# Nanobody mutations against a bacterial DUF4174 domain-containing protein

Target, a DUF4174 domain-containing protein from bacteria: MLFKTILVLMVNLISMENINHINDLKWNYRVLVVKNNEEIDLSNKINLFKKEFDERDFIIIYTDGQSSFLNNRTMSNYFTKSVLKKIKNFESSNYLFLIGKDGDLKNSYSSEIQIERIFSDVDKMPMRKFEVLKRIKKKS

Starting nanobody, numbered sequentially along the chain: QVQLVESGGALVQPGGSLRLSCAASGFTGTPSRMRWYRQAPGKEREWVAGMNVLLNETSYEDSVKGRFTISRDDARNTVYLQMNSLKPEDTAVYYCNVFRRRDYWGQGTQVTVSS

A model of the two together, with the target as the first chain:
């Protein structure tokens, strides 16, 4: 019993450290990729909506174009490359990139976006409508 | 089969405390999110607290911040909701939700806060 408990903990730790590609997040998370640098830092704006992002199964990934960060954890170079490939045009004027649970880029937004617009866009999606029926509506 | 079993709901006086438990079994992988919802009579179900398991990060509905704490015990495969400073408006059926590619729900546990 003690050996099984130790092994399960070790396996869980290894699994958490094995996020190496943005596609590893598919089907469990929606992803918001956010361009941040020393001149533009959107983290405070996003953190005001932590509840709303959490309820929609989001993970927030920050990138400066060289590195990427998941909750202040610096991700691998391979992970960062997969993020930059997914958003397709880091050099654009857009700063926020919405990736659905299927791993597809759904929309992108300027740094001046009202964050509620992202939620409105998600809430129109069929998968999200189904989630709302299961989570918010009176059905168990 | 995945099963979630809540326990710990009770009748308590205002200002009291309760700890809810949700025992999870039958998962074939690590859940991505663990949450508590509640539903008061005549109202829609509302989100109360959540844990992003990947990040070990918690979040709370504004009305429960500072009073409620979500936590997890990996060894027991159990998620908890510690509820302090309970108020009559906290009266509801509390539901455990676990997300792993889809939502899984428990049957609920009744919390009643009344003098």
């Amino acid at each position: 019993m003690l050996f099984k408990t130790i092994l399960v903990l070790m396996v869980n730790l290894i699994s958490m450290e094995n996020i190496n590609h943005i596609n590893d997040l598919k089907w469990n998370y929606r992803v918001l990729v956010v361009k941040n640098n020393e001149e533009i830092d959107l983290s405070n704006k996003i953190n005001l909506f932590k509840k709303e992002f959490d309820e929609r199964d989001f993970i927030i990934i920050y990138t400066d174009g060289q590195s990427s960060f998941l909750n202040n954890r610096t991700m691998s170079n391979y992970f960062t490359k997969s993020v930059l490939k997914k958003i397709k045009n880091f050099e654009s004027s857009n700063y926020l990139f919405l990736i659905g649970k299927d791993g597809d880029l759904k929309n992108s937004y300027s740094s001046e976006i009202q964050i509620e617009r992202i939620f409105s866009d998600v809430d129109k999606m069929p998968m999200r409508k189904f989630e709302v029926l299961k989570r918010i509506k009176k059905k168990s | 089969q995945v099963q979630l079993v809540e326990s710990g709901g009770a009748l308590v006086q205002p200002g009291g405390s309760l700890r809810l438990s949700c025992a999870a079994s039958g998962f074939t992988g690590t859940p991505s999110r663990m949450r508590w919802y509640r539903q008061a009579p005549g109202k829609e179900r509302e989100w109360v607290a959540g844990m992003n398991v990947l990040l070990n990060e918690t979040s709370y509905e504004d009305s429960v911040k500072g009073r409620f704490t979500i936590s997890r015990d990996d060894a027991r495969n159990t998620v908890y909701l510690q509820m302090n400073s309970l108020k009559p408006e906290d009266t509801a059926v509390y539901y455990c939700n676990v997300f792993r590619r889809r939502d899984y729900w428990g049957q609920g546990t009744q919390v009643t806060v009344s003098s």

All structures here are modeled, and every effect on binding is a prediction drawn from them, not a measurement.

## CDR1 and the neighboring loops

Per the model, Ser32Phe in CDR1 together with Leu54Tyr in CDR2 probably impairs recognition of the target severely. In the starting design both binder residues lie against target Tyr29, and Ser32 also meets Asn28 and hydrogen-bonds to Tyr29 through its backbone. The mutant cannot be placed reliably on the target. The aromatic rings may crowd this loop, but neither mutation can be blamed alone.

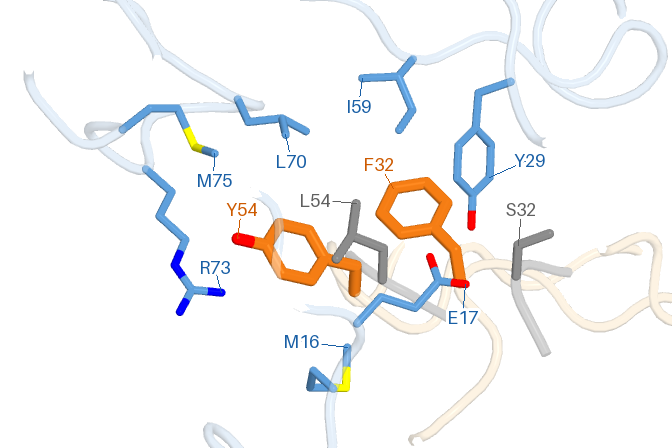
Ser32Phe and Leu54Tyr with target residues including Tyr29, Ile59 and Leu70; old side chains are gray, new ones orange and target residues blue. Here and below, any dashes link polar atoms that lie close in one sampled model; the discussion ignores those that don't recur across predictions.

The sequence containing Met34Val, in CDR1, is predicted to bind more tightly and becomes the running best. Neither side chain makes a lasting contact with the target, and binder Arg33 even loses its packing on target Asp57 and its hydrogen bond to the Asp54 backbone. The contacts do not explain the gain. Position 34 usually faces a nanobody's core, so valine may help seat the loop.

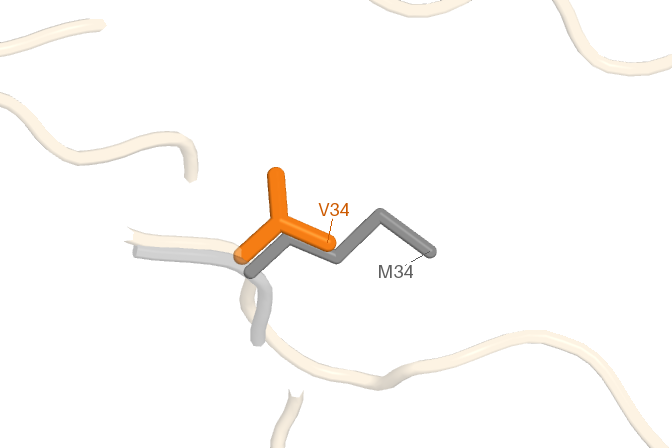
Met34Val, with no target residue near enough to be drawn.

There is reason to expect that Gly29Ser in CDR1 with Phe99Asn in CDR3 makes binding much weaker. Binder position 29 only grazes the target's N-terminal stretch with either residue. Phe99 rests on target Asn28 and Lys101, whereas the smaller, polar asparagine just brushes Asn28. Binder Asp62 also loses its salt bridge to target Lys51. Losing the ring is a plausible cause, though the mutations are not tested separately.

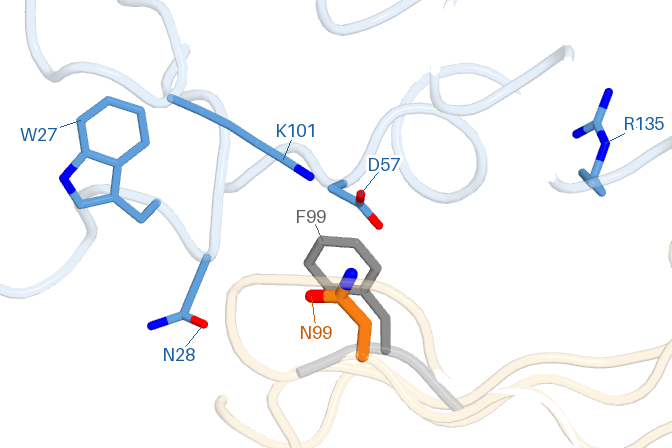
Phe99Asn with target Trp27, Asn28, Asp57, Lys101 and Arg135.

## Charged side chains in CDR3 and CDR1

For Asp103Glu, in CDR3, the predicted result is little or no change from the running best, and the mutation is not kept. Asp103 packs against target Arg135 and forms a salt bridge with it, while the longer glutamate only skims Glu131 and Lys134. Binder Arg33 also loses its salt bridge to target Asp54. New contacts from binder Thr30 to target Asn12 and Ile14 may offset these losses.

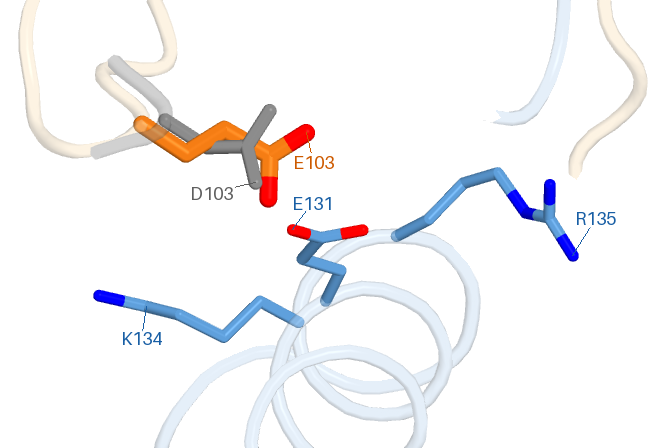
Asp103Glu with target Glu131, Lys134 and Arg135.

With Arg33Asn, in CDR1, the binder's modeled hold on the target loosens sharply. Arg33 forms salt bridges with target Asp54 and Asp57 and hydrogen-bonds to the backbone of Phe58. Asparagine is short and neutral, and the mutant has no dependable binding position. This suggests that arginine anchors the binder in the acidic patch.

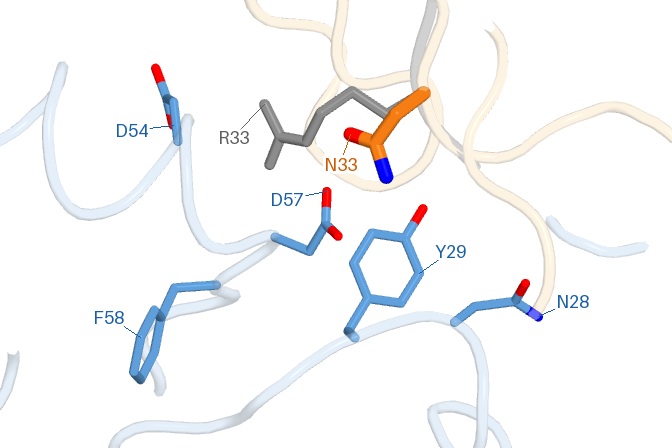
Arg33Asn laid onto the earlier design's pose, with target residues including Asp54, Asp57 and Phe58.

Per the model, Arg101Thr, in CDR3, probably impairs recognition greatly. The backbone hydrogen bond from this position to target Asn28 survives, but the packing against target Trp27 disappears. Arginine's long chain and flat, charged tip suit an aromatic ring, and threonine apparently cannot supply that contact.

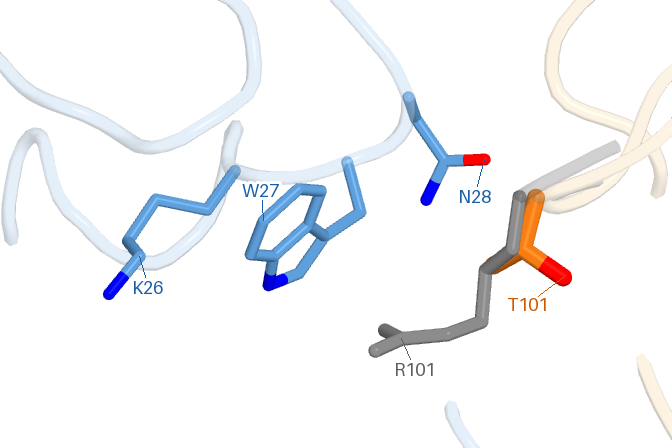
Arg101Thr with target Lys26, Trp27 and Asn28.

## CDR2 at target Tyr29 and Asn71

The sequence containing Asn52Gln and Glu57Leu, both in CDR2, is predicted to bind more tightly, and both mutations enter the running best. Binder Asn52 only grazes target Tyr29, whereas the longer glutamine settles against it. Leu57 gives up the glutamate's salt bridge to target Lys50 and lies against Asn71 instead.

Elsewhere, binder Thr58 gains a backbone hydrogen bond to target Lys50, while Ser32 loses its bond to Tyr29 and Leu54 leaves target Ser15 and Met16. The new packing seems to outweigh the lost contacts, but the credit belongs to the pair.

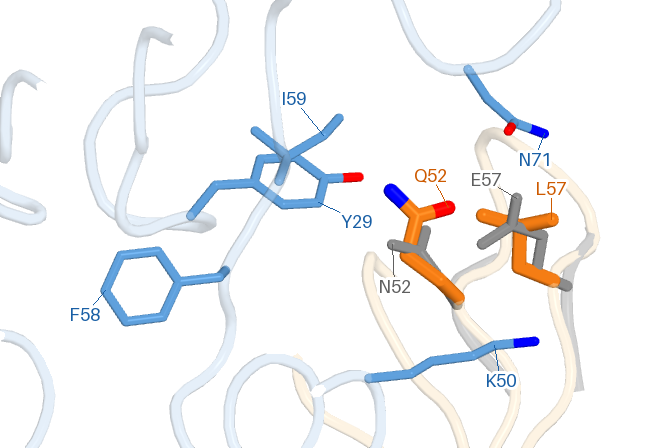
Asn52Gln and Glu57Leu with target Tyr29, Lys50, Phe58, Ile59 and Asn71.

## CDR3 at target Asn28 and Arg135

There is reason to expect that Arg100Ile, in CDR3, makes binding weaker. Both side chains make only glancing contact with target Asn28, yet the binder shifts on the target. Binder Arg33 loses its salt bridge to Asp54 and its hydrogen bond to Phe58, and gains at Ser32, Arg35 and Leu54 apparently fail to compensate. Arg100 may act indirectly, perhaps by shaping its loop.

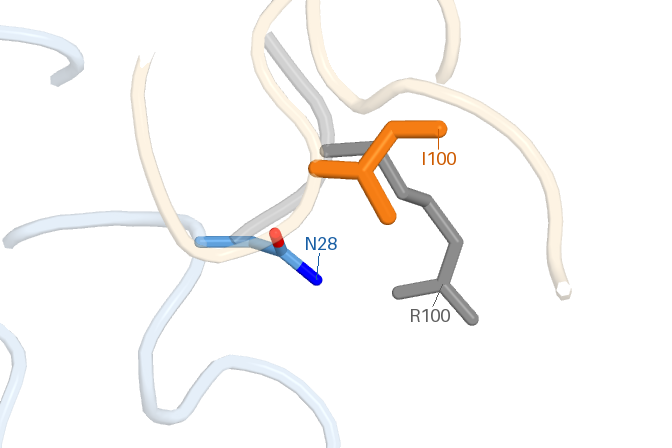
Arg100Ile with target Asn28.

For Asp103Glu, now in a binder carrying Gln52 and Leu57, the predicted result is a large regression from the running best. Asp103 again pairs with target Arg135, but this time the glutamate mutant finds no reliable placement. The contacts do not show why the result differs from before. A mutation tolerated in one background need not be tolerated in another.

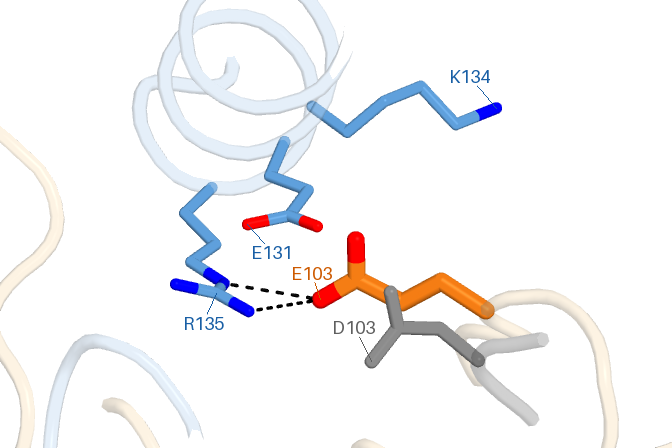
Asp103Glu with target Glu131, Lys134 and Arg135.

With Thr30Ser in CDR1 and Arg100Ile in CDR3, the binder's predicted hold loosens. Position 30 only brushes the target, at Glu17 before and at Leu13 and Ile14 after, and Ile100 makes no lasting contact. The binder shifts, and its Arg33 again loses target Asp54 and Phe58, now sitting close to the like-charged Lys101. The resemblance to Arg100Ile alone suggests that isoleucine drives the loss.

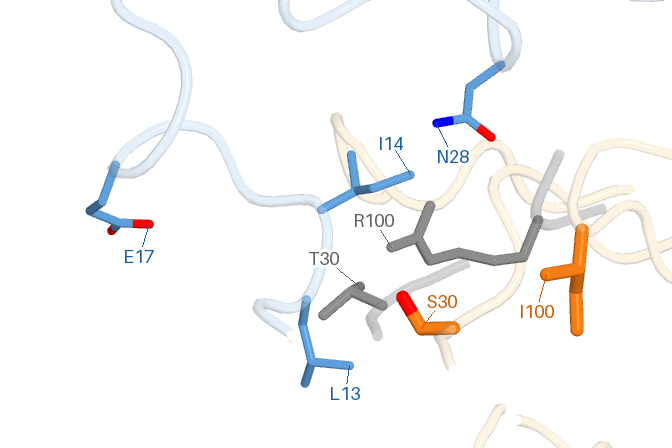
Thr30Ser and Arg100Ile with target Leu13, Ile14, Glu17 and Asn28.

## The acidic patch around target Asp54

Per the model, Arg33Trp probably impairs recognition severely. The arginine's contacts with target Asp54, Asp57 and Phe58 vanish, and the binder docks differently. Tryptophan lies against target Thr63, Asp64 and Phe69 and hydrogen-bonds to the Asn37 backbone. A bulky neutral ring appears to be no substitute for a positive charge between the aspartates.

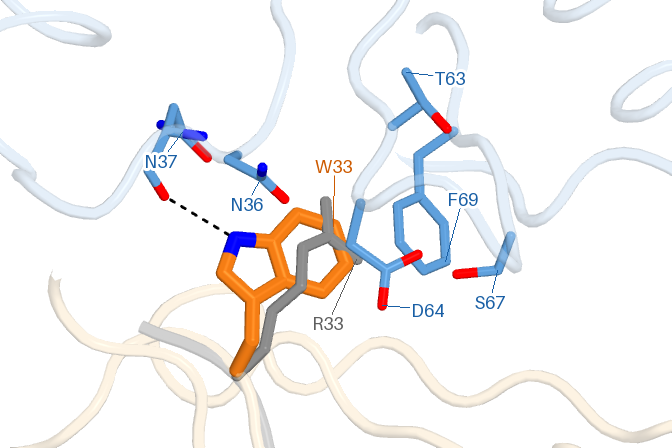
Arg33Trp, with the old binder laid onto the new pose, beside target residues including Asn37, Thr63, Asp64 and Phe69.

The sequence containing Arg33Lys is predicted to bind far more loosely. Lysine keeps a salt bridge to target Asp54 and hydrogen-bonds to its backbone, but loses Asp57 and Phe58. Binder Thr58 also loses its bond to target Lys50. Charge alone thus seems insufficient: arginine's broad guanidinium group can span partners that lysine's compact tip does not.

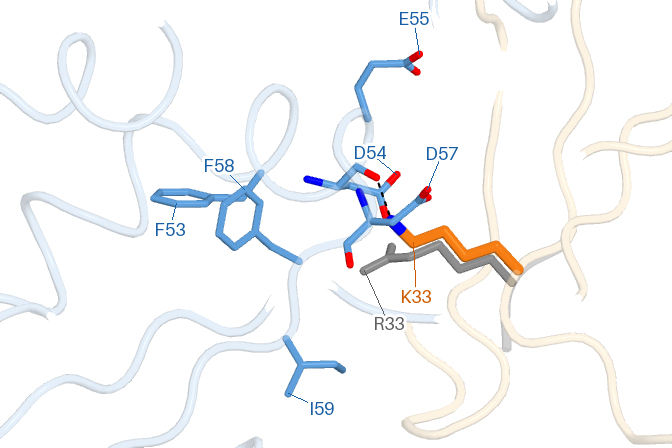
Arg33Lys with target residues including Asp54, Asp57 and Phe58.

There is reason to expect that Ser59Pro, in CDR2, makes binding much weaker. Ser59 hydrogen-bonds to target Asp54, and the proline mutant yields no trustworthy complex. Proline removes the hydroxyl and also constrains the backbone, so either the lost bond or a distorted strand could be responsible.

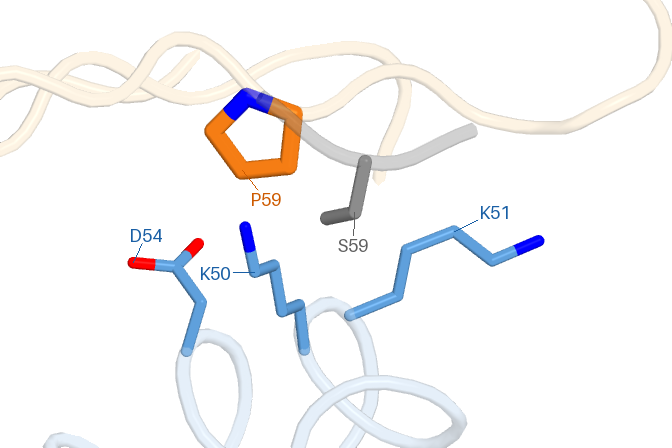
Ser59Pro with target Lys50, Lys51 and Asp54.

For Thr58Ser, in CDR2, the predicted result is an improvement on the running best, and the mutation is carried forward. The threonine's backbone bond to target Lys50 disappears, and serine makes no lasting contact of its own. The gains are elsewhere: binder Arg35 forms a salt bridge with target Asp54, Trp47 hydrogen-bonds to Asp54, and Tyr37 hydrogen-bonds to Glu55. Removing a methyl group may let this face settle better against the target's helix.

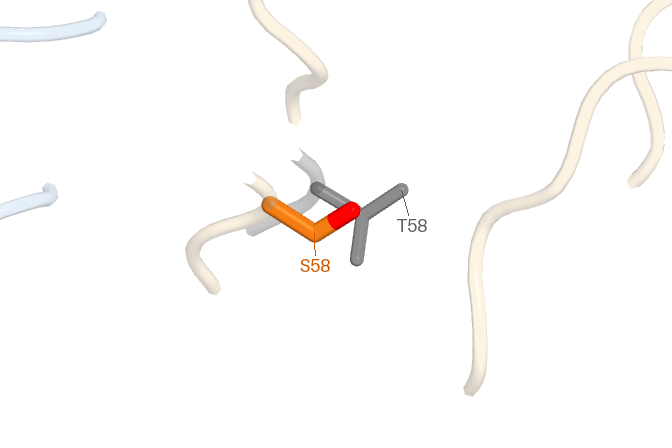
Thr58Ser, with no target residue near enough to be drawn.

## CDR2 and the CDR3 contact at target Trp27

With Leu55Phe in CDR2 and Arg101Gly in CDR3, the modeled hold loosens greatly. Leu55 sits against target Ile59 and Leu70, while phenylalanine keeps Leu70 and trades Ile59 for Asn71 and Arg73. Binder Gln52 picks up Ile59 and Asn71. Gly101 retains the backbone bond to target Asn28 but has no side chain to cover Trp27. That loss echoes Arg101Thr and could suffice, so the effect of Phe55 remains unknown.

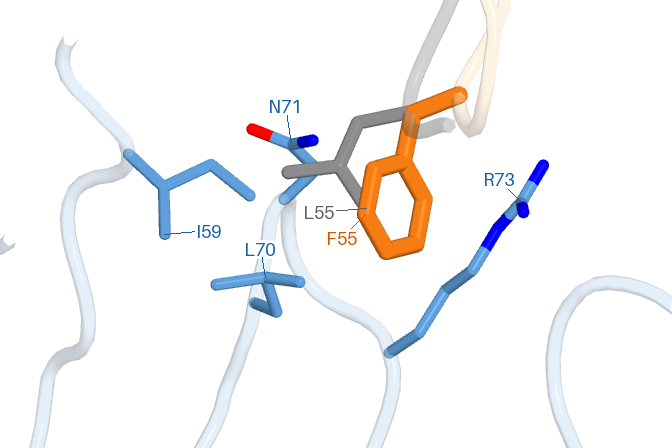
Leu55Phe with target Ile59, Leu70, Asn71 and Arg73.

Per the model, Met51His in CDR2 together with Arg101Val probably impairs recognition. Met51 grazes target Asp54, and histidine makes no lasting contact. Val101 keeps both the packing on target Trp27 and the backbone bond to Asn28. Still, the binder shifts, and its Arg33 loses target Asp54 and Phe58 while gaining a salt bridge to Asp57. Keeping Trp27 covered may explain why this loss is milder than with threonine or glycine, but the shift cannot be assigned to either mutation.

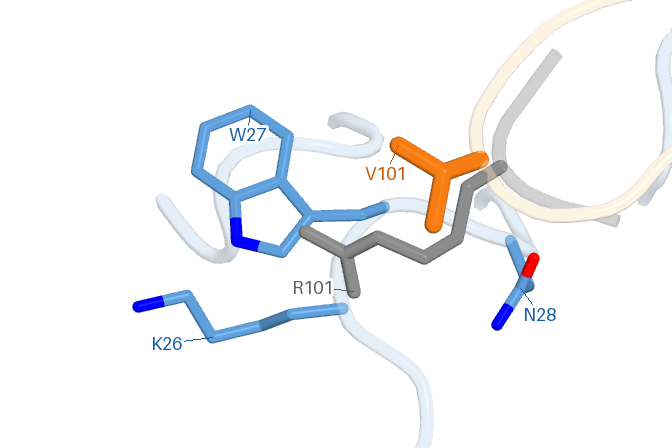
Arg101Val with target Lys26, Trp27 and Asn28.

## The interface as a whole

The best design carries Met34Val, Asn52Gln, Glu57Leu and Thr58Ser. It is predicted to bind far better than the start, with a confidently modeled interface.

Final nanobody: QVQLVESGGALVQPGGSLRLSCAASGFTGTPSRVRWYRQAPGKEREWVAGMQVLLNLSSYEDSVKGRFTISRDDARNTVYLQMNSLKPEDTAVYYCNVFRRRDYWGQGTQVTVSS

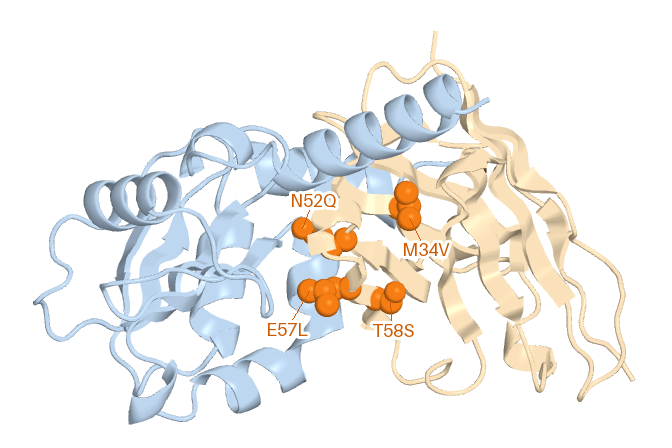
The whole final complex, with the target pale blue, the binder pale orange and side chains that differ from the start as orange spheres.

The predictions favor a binder built around target Asp54 and Asp57. Arginine at binder position 33 engages this acidic patch and the Phe58 backbone, supported by Arg35 and by hydrogen bonds from Trp47 and Ser59. Nearby, binder Tyr37 bonds to target Glu55, and the acidic Glu61 and Asp62 pair with target Lys51.

In CDR3, they favor arginine at 101 against target Trp27 and aspartate at 103 against Arg135, and less certainly phenylalanine at 99 against Asn28 and Lys101. In the framework, binder Trp105 also rests on target Arg135, and Arg45 makes a backbone bond to Ile136. The favored CDR2 offers neutral packing surfaces: Gln52 on target Tyr29, Leu55 on Ile59 and Leu70, and Leu57 on Asn71. The smaller Val34 and Ser58 seem to help indirectly.

The predictions disfavor asparagine, tryptophan or lysine at binder position 33, proline at 59, isoleucine at 100, and aromatic rings at 32 and 54 together. They also weigh against uncovering target Trp27, and make glutamate at 103 a risk even though it preserves the charge.